Q: The target is a DUF4296 domain-containing protein from a Bacteroidales bacterium: MESKNRLVIVFFVVVTLLFSCNKKQKEIPAEIIQKDSMVNIIVDLHLADAILLNPLTQSKISDISSNRLYKTVLDKYNITRERFNKSIDYYAETPAVLDSIYDKVIEQLSLIESKGYNDSLQIK

The starting nanobody, numbered sequentially like the target, is: EVQLVESGGGLVQAGESLRLSCAASGSTLRIPVMGWYRQPPGKQREGVAAIDTVGSTTYAESVKGRFAISKANAKNTVYLQMNSLRPEDTAVYYCKVARLILQYWGQGTQVTVSS

Backbone model:
Amino acid sequence: MESKNRLVIVFFVVVTLLFSCNKKQKEIPAEIIQKDSMVNIIVDLHLADAILLNPLTQSKISDISSNRLYKTVLDKYNITRERFNKSIDYYAETPAVLDSIYDKVIEQLSLIESKGYNDSLQIK
Amino acid sequence: EVQLVESGGGLVQAGESLRLSCAASGSTLRIPVMGWYRQPPGKQREGVAAIDTVGSTTYAESVKGRFAISKANAKNTVYLQMNSLRPEDTAVYYCKVARLILQYWGQGTQVTVSS
């Protein structure tokens, strides 16, 4: 009884993995972050960049803050630096697609600027 | 890989103007956050001006009203127009570019303002 169930489960898992192979290439690969999520992540990364380059605060936060601030952004979305970098490279292969993502990023940043964008980052 | 090429430094007299430029090459992103920093002789590096992705500018109090930061998005180039220069503006000026989680520094260009 138990050994038959384990064999059936293993066979089903193997068959499912085989059918999960996506040959169409019309859809975004599973490891690539979806466009809407990319927009949100890039918005937060640019807010972090703006904080880090701000001349009024730079002398106070120079040593520890860039790695911690970027990590805080990526952790908010449960993504690794590697997965984010791969996704950027993927979208950059078609410049028009990357441009469309950035058009939405600019729209979101403009909205945040009218509301005070420092409040959109939760730093510790 | 991103490379930063700075230009426009030199020796000028007090009251004169200089324009610094910094071109970022090798980037696929069109709208980084860019800024200028300076290190006066014997002092720590300090922020001068920054321009964010949407074009909002921020300045150190010591340069506000005299310096203007701008960028040409199509060229990934940031400019610093420095007017009414004073001897205390003498420093090595550095371009800094933040592109997402990557930060790049230029090699620096010397600005010397004689009295």

A: All structures and binding effects here are model predictions, so experiments could show something different.

Q: Is L100Y, in the binder's CDR3, something I'd regret ordering?

A: Probably; predicted binding gets worse. Leucine nestles among target I42, L45, H46, F84 and I88, while its backbone hydrogen-bonds to D49 and Y70. Tyrosine may be too bulky for this largely hydrophobic pocket, though the variant cannot be placed reliably.

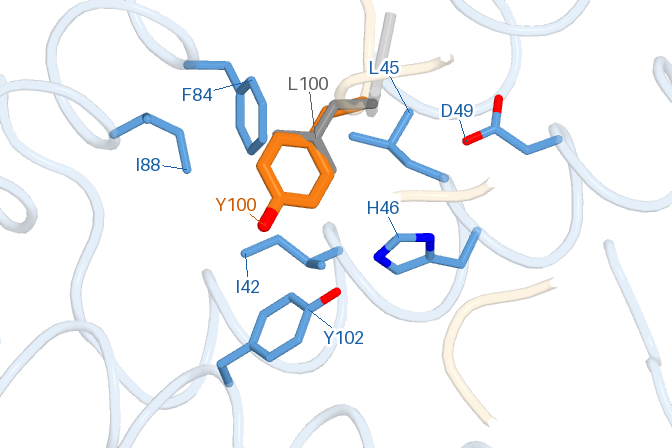
L100Y near target I42, F84 and I88, with the old side chain gray, the new one orange and target residues blue. In every panel, a dashed line is a polar contact in that particular model; the text goes by what most predictions agree on, which may be fewer bonds.

Q: Does T58M in CDR2, together with L100R, sacrifice binding strength?

A: Yes, predicted strength drops sharply. The original threonine rests against target P55 and L56, but the new contacts are uncertain. Burying a charge in leucine's pocket is a plausible cause, though neither mutation is isolated.

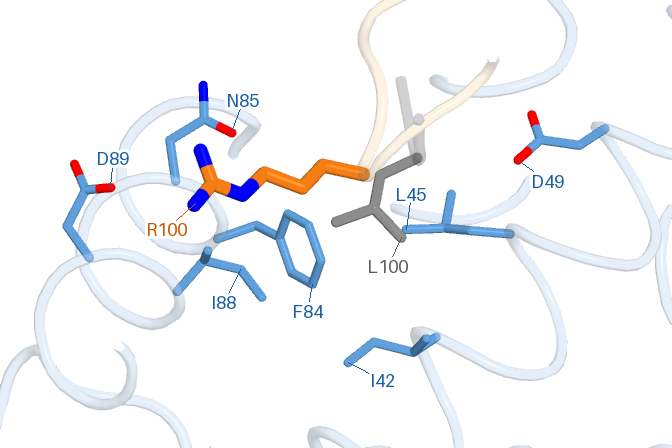
L100R near target I42, L45, F84 and I88.

Q: I need a binder at least as good as the start. Does I101M in CDR3 clear that bar?

A: Yes, it is predicted to far surpass it, and becomes the working design. Methionine keeps isoleucine's contacts with target L45, Y70 and R81, including the backbone hydrogen bond to R81, and adds L74 and F84. Its longer, flexible chain probably fills this hydrophobic patch better.

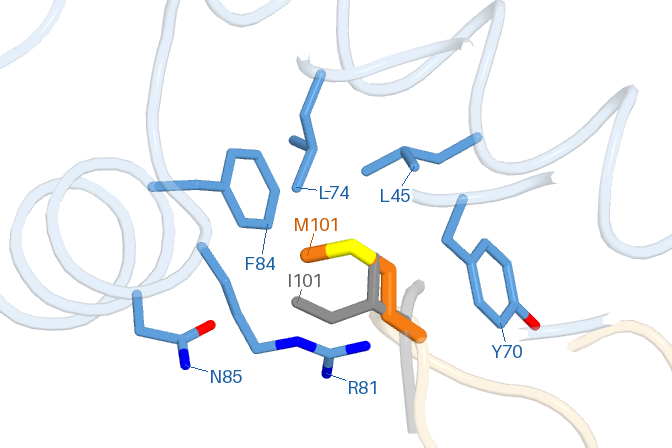
I101M amid target L45, Y70, L74, R81 and F84.

Q: Would I regret ordering V54E in CDR2 with K96A in CDR3?

A: Not really; predicted binding is about unchanged, and neither is kept. Glutamate retains valine's contacts with target L109 and E113 and hydrogen-bonds to S110, perhaps offsetting repulsion from E113. Alanine gives up most of lysine's contact with target L53.

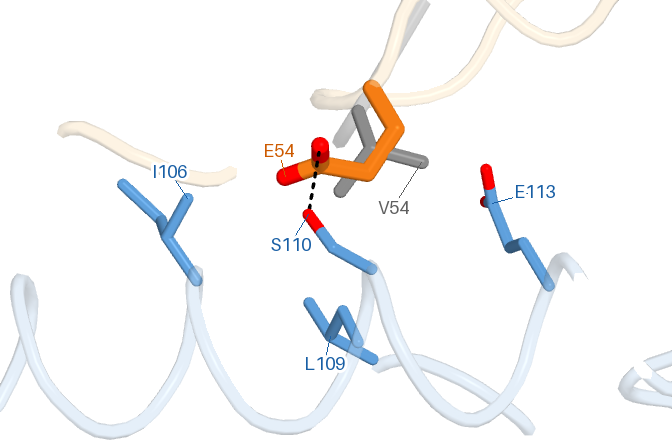
V54E beside target L109, S110 and E113.

Q: Does Y59E in CDR2 cost binding strength?

A: No, modelled strength is preserved, and the working design stays. Both residues only graze target P55 and L56, which may explain the tolerance.

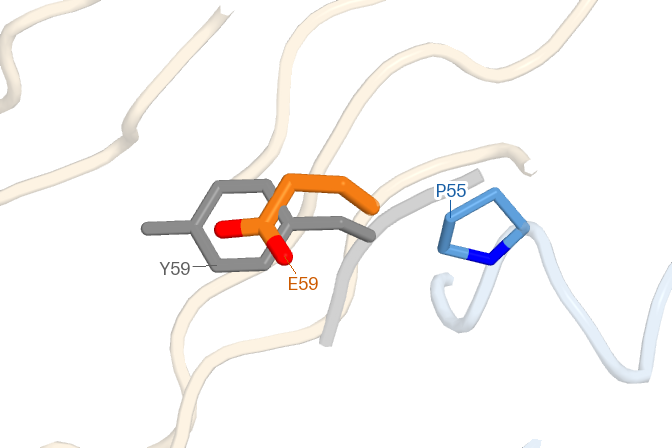
Y59E near target P55.

Q: Does K96V measure up to the working design?

A: Yes, it is predicted to match it, without replacing it. Valine leans on target L53 as lysine does, suggesting the charge is dispensable.

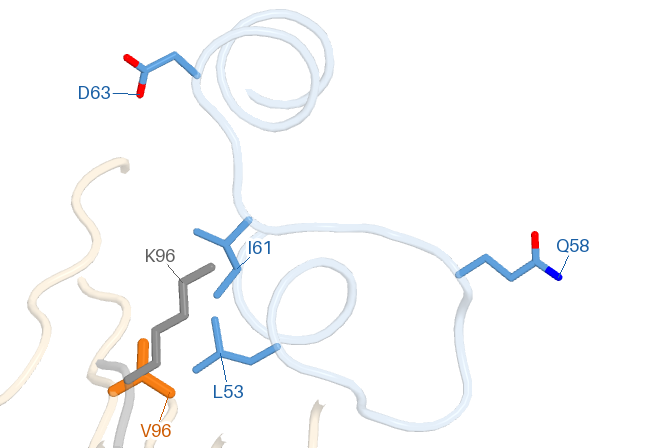
K96V near target L53, Q58 and D63.

Q: Is V54K an order I'd regret?

A: Probably; computed binding weakens. Lysine touches target S110 and E113 but forms no salt bridge, and loses L109. Valine and glutamate both reach that leucine, so the nonpolar contact may matter more than complementary charge.

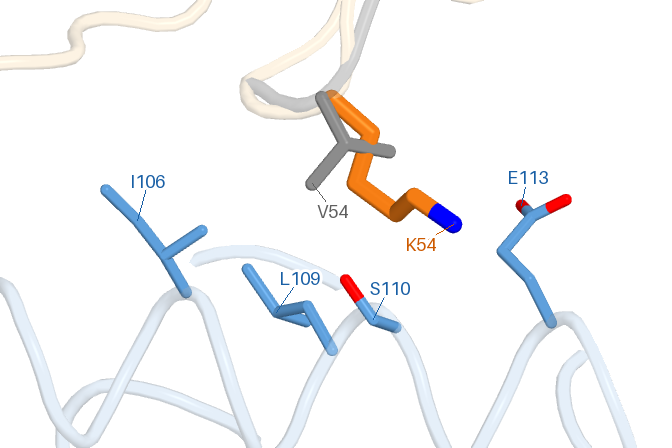
V54K beside target L109, S110 and E113.

Q: Does V33F in CDR1 sacrifice strength?

A: Yes, predicted strength falls. Phenylalanine meets target D49, A50 and L53, just as valine does, but binder I31 loses target H46 and Y102. The ring may be too large for the space.

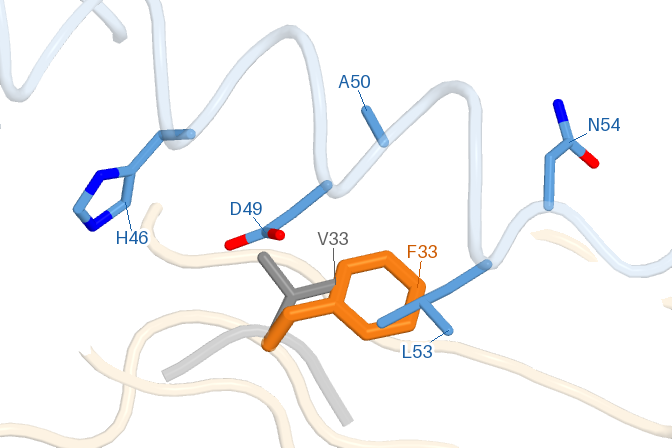
V33F against target D49, A50 and L53.

Q: Does I31W in CDR1, with Q103Y in CDR3, clear the bar?

A: No, it is predicted to fall short. Tryptophan keeps target Y102 and I106 but loses isoleucine's contact and backbone hydrogen bond with H46. Tyrosine engages target L52, L53 and Y70, hydrogen-bonding to the last, where glutamine only skims the surface. The contacts hint at tryptophan as the cause, but this round cannot separate the two.

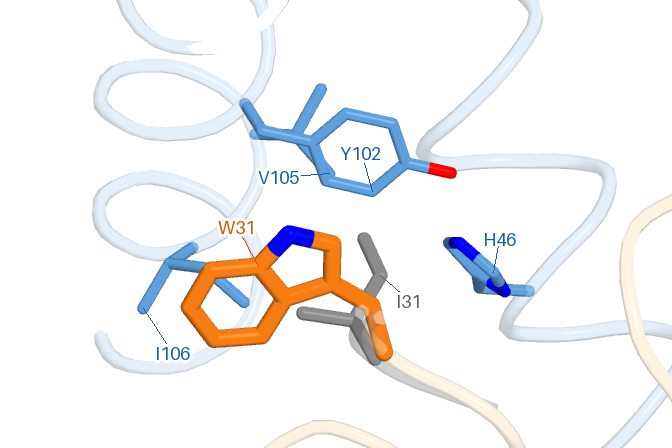
I31W near target H46, Y102 and I106.

Q: Would I regret M101R?

A: Very probably; predicted binding is far worse. No dependable placement emerges, but methionine's neighbors suggest why: arginine would bring a positive charge among target L45, L74 and F84, next to the positive R81.

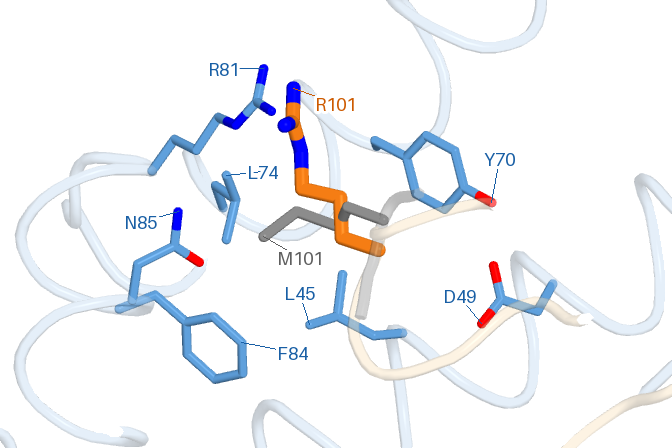
M101R amid target L45, L74, R81 and F84.

Q: Does Q103G give up strength?

A: Yes, modelled binding weakens. Glutamine's faint contacts with target L52, D63, S66 and Y70 vanish, and binder I31 loses target H46 and Y102. Glycine may also loosen CDR3.

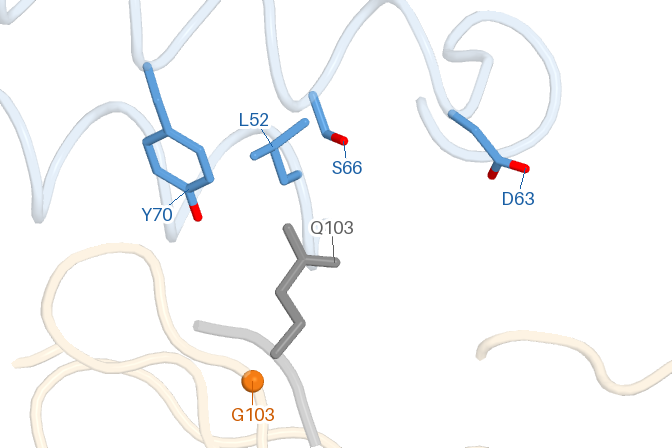
Q103G near target L52, D63, S66 and Y70.

Q: Is D52N in CDR2 at least as good as the working design?

A: Yes, it is predicted to be about level, though it isn't adopted. Asparagine turns a like-charge encounter with target E113 into a hydrogen bond. Losses elsewhere, including binder I31's hold on target H46, may cancel that gain.

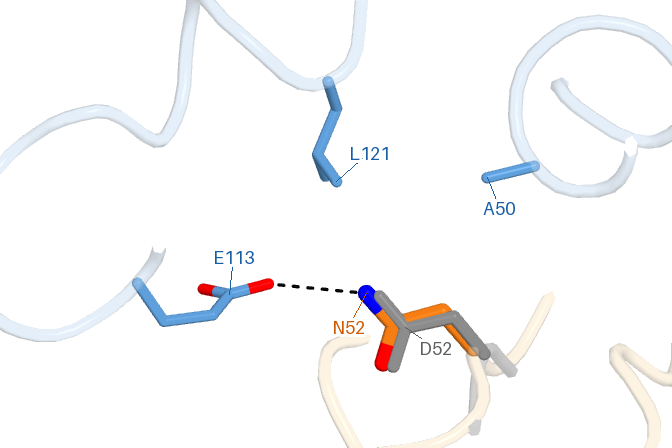
D52N near target A50 and E113.

Q: Would I regret ordering M34V in CDR1 with Q103F?

A: No, predicted binding improves, and both join I101M in the working design. Phenylalanine settles against target L52, L53, S66 and Y70, a patch glutamine hardly engages, while either residue at binder position 34 merely brushes target L53. The ring looks the likelier contributor, but neither mutation is tested alone.

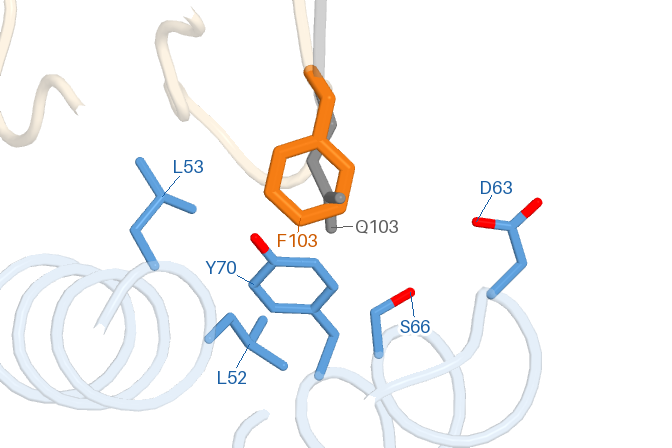
Q103F beside target L52, L53, S66 and Y70.

Q: Do Y59T and M101Q together sacrifice strength?

A: Yes, a great deal in the predictions. Binder position 59 stays peripheral. Glutamine keeps target L45, Y70 and R81 and hydrogen-bonds to R81, but loses L74 and F84. That fits a preference for a long nonpolar side chain, although Y59T could contribute.

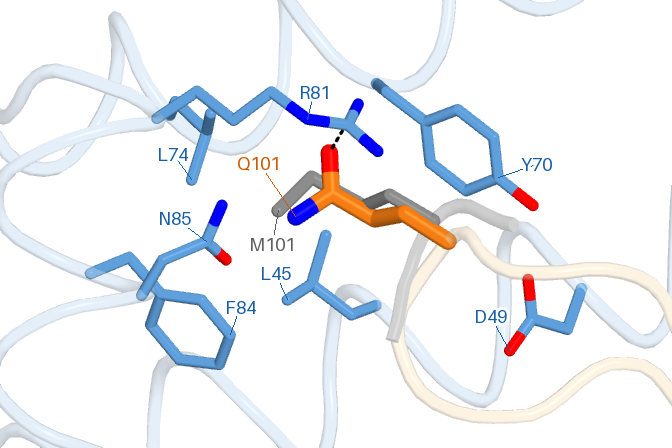
M101Q amid target L45, Y70, L74, R81 and F84.

Q: Does V33Y meet the working design's standard?

A: No, its computed binding falls short. Tyrosine retains valine's contacts with target D49, A50 and L53, so these don't explain the drop. Taken with V33F, it suggests aromatic bulk fits poorly here.

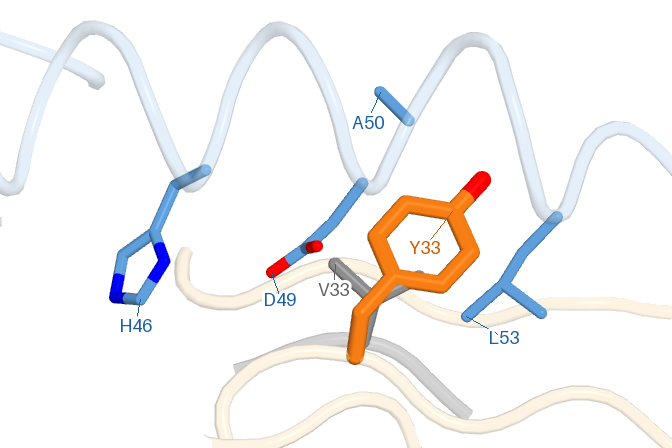
V33Y against target D49, A50 and L53.

Q: Is R30N in CDR1, plus T58S, something I'd regret?

A: Not really; expected binding is about the same, and the pair isn't kept. Asparagine loses arginine's salt bridge to target D103 and most of its contact with Y102. Serine, like threonine, sits at the fringe of target N54 and P55.

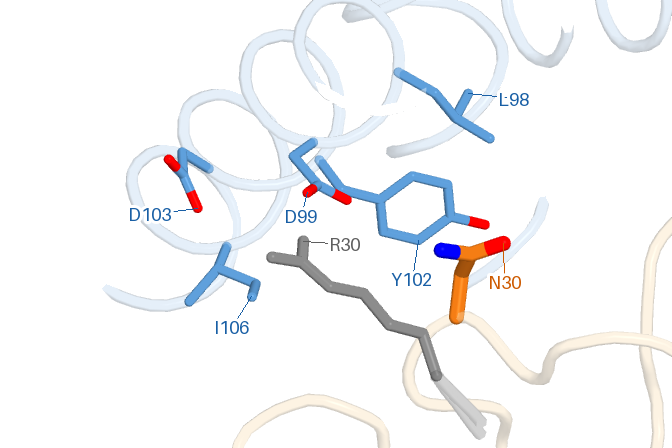
R30N near target D99, Y102 and D103.

Q: Does T58S alone sacrifice strength?

A: No, predicted strength improves, and it joins the working design. Its own light contacts are unchanged, so the effect may be indirect. Binder R30 gains a salt bridge to target D99, and binder T53 a backbone hydrogen bond to target H46, although contacts with target I88 and L52 are lost. Comparing this with the previous round suggests R30N cancels the benefit.

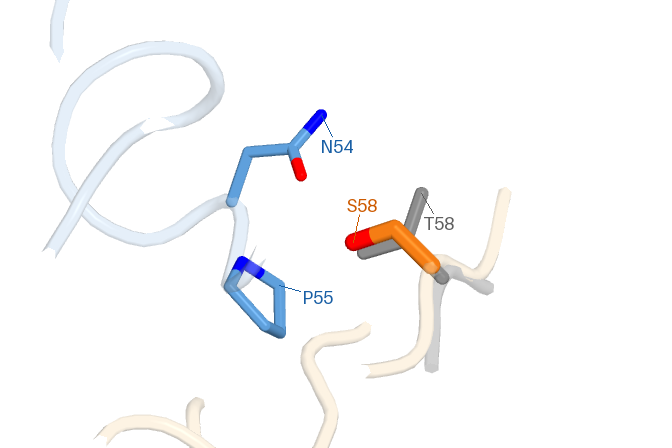
T58S near target N54 and P55.

Q: Which design comes out best overall?

A: The one carrying M34V, T58S, I101M and Q103F, which is predicted to bind far better than the start, with a confidently modelled interface: EVQLVESGGGLVQAGESLRLSCAASGSTLRIPVVGWYRQPPGKQREGVAAIDTVGSTSYAESVKGRFAISKANAKNTVYLQMNSLRPEDTAVYYCKVARLMLFYWGQGTQVTVSS

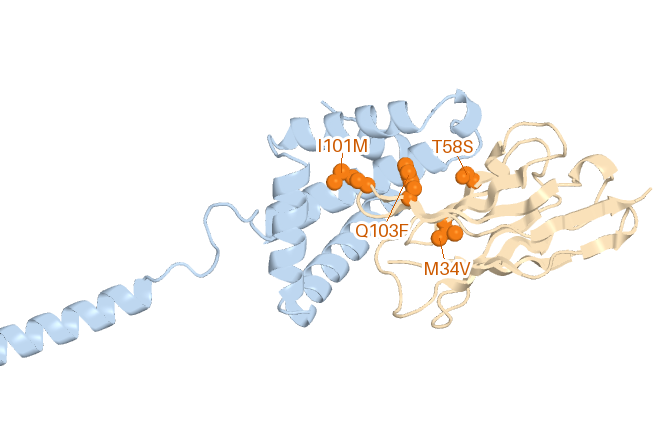
The final complex, with the target pale blue, the binder pale orange and the M34V, T58S, I101M and Q103F side chains as orange spheres.

Q: What does this target want from a binder?

A: The predictions favor hydrophobic CDR3 side chains fitted to the target's helices: leucine at 100 against target I42 and F84, methionine at 101 reaching L74 and F84, and probably phenylalanine at 103 against S66 and Y70.

Elsewhere on the binder, they favor compact valine at 33, a residue at 54 that holds target L109, and serine at 58. Arginine at 30 appears useful opposite target D99 and D103, as does, less certainly, isoleucine at 31 against Y102 and I106. Binder positions 52, 59 and 96 tolerate some change.

They argue against aromatic rings at 33, tyrosine at 100, lysine at 54, glycine at 103 and especially arginine at 101. Arginine at 100 and glutamine at 101 also look costly, though that evidence comes from paired mutations.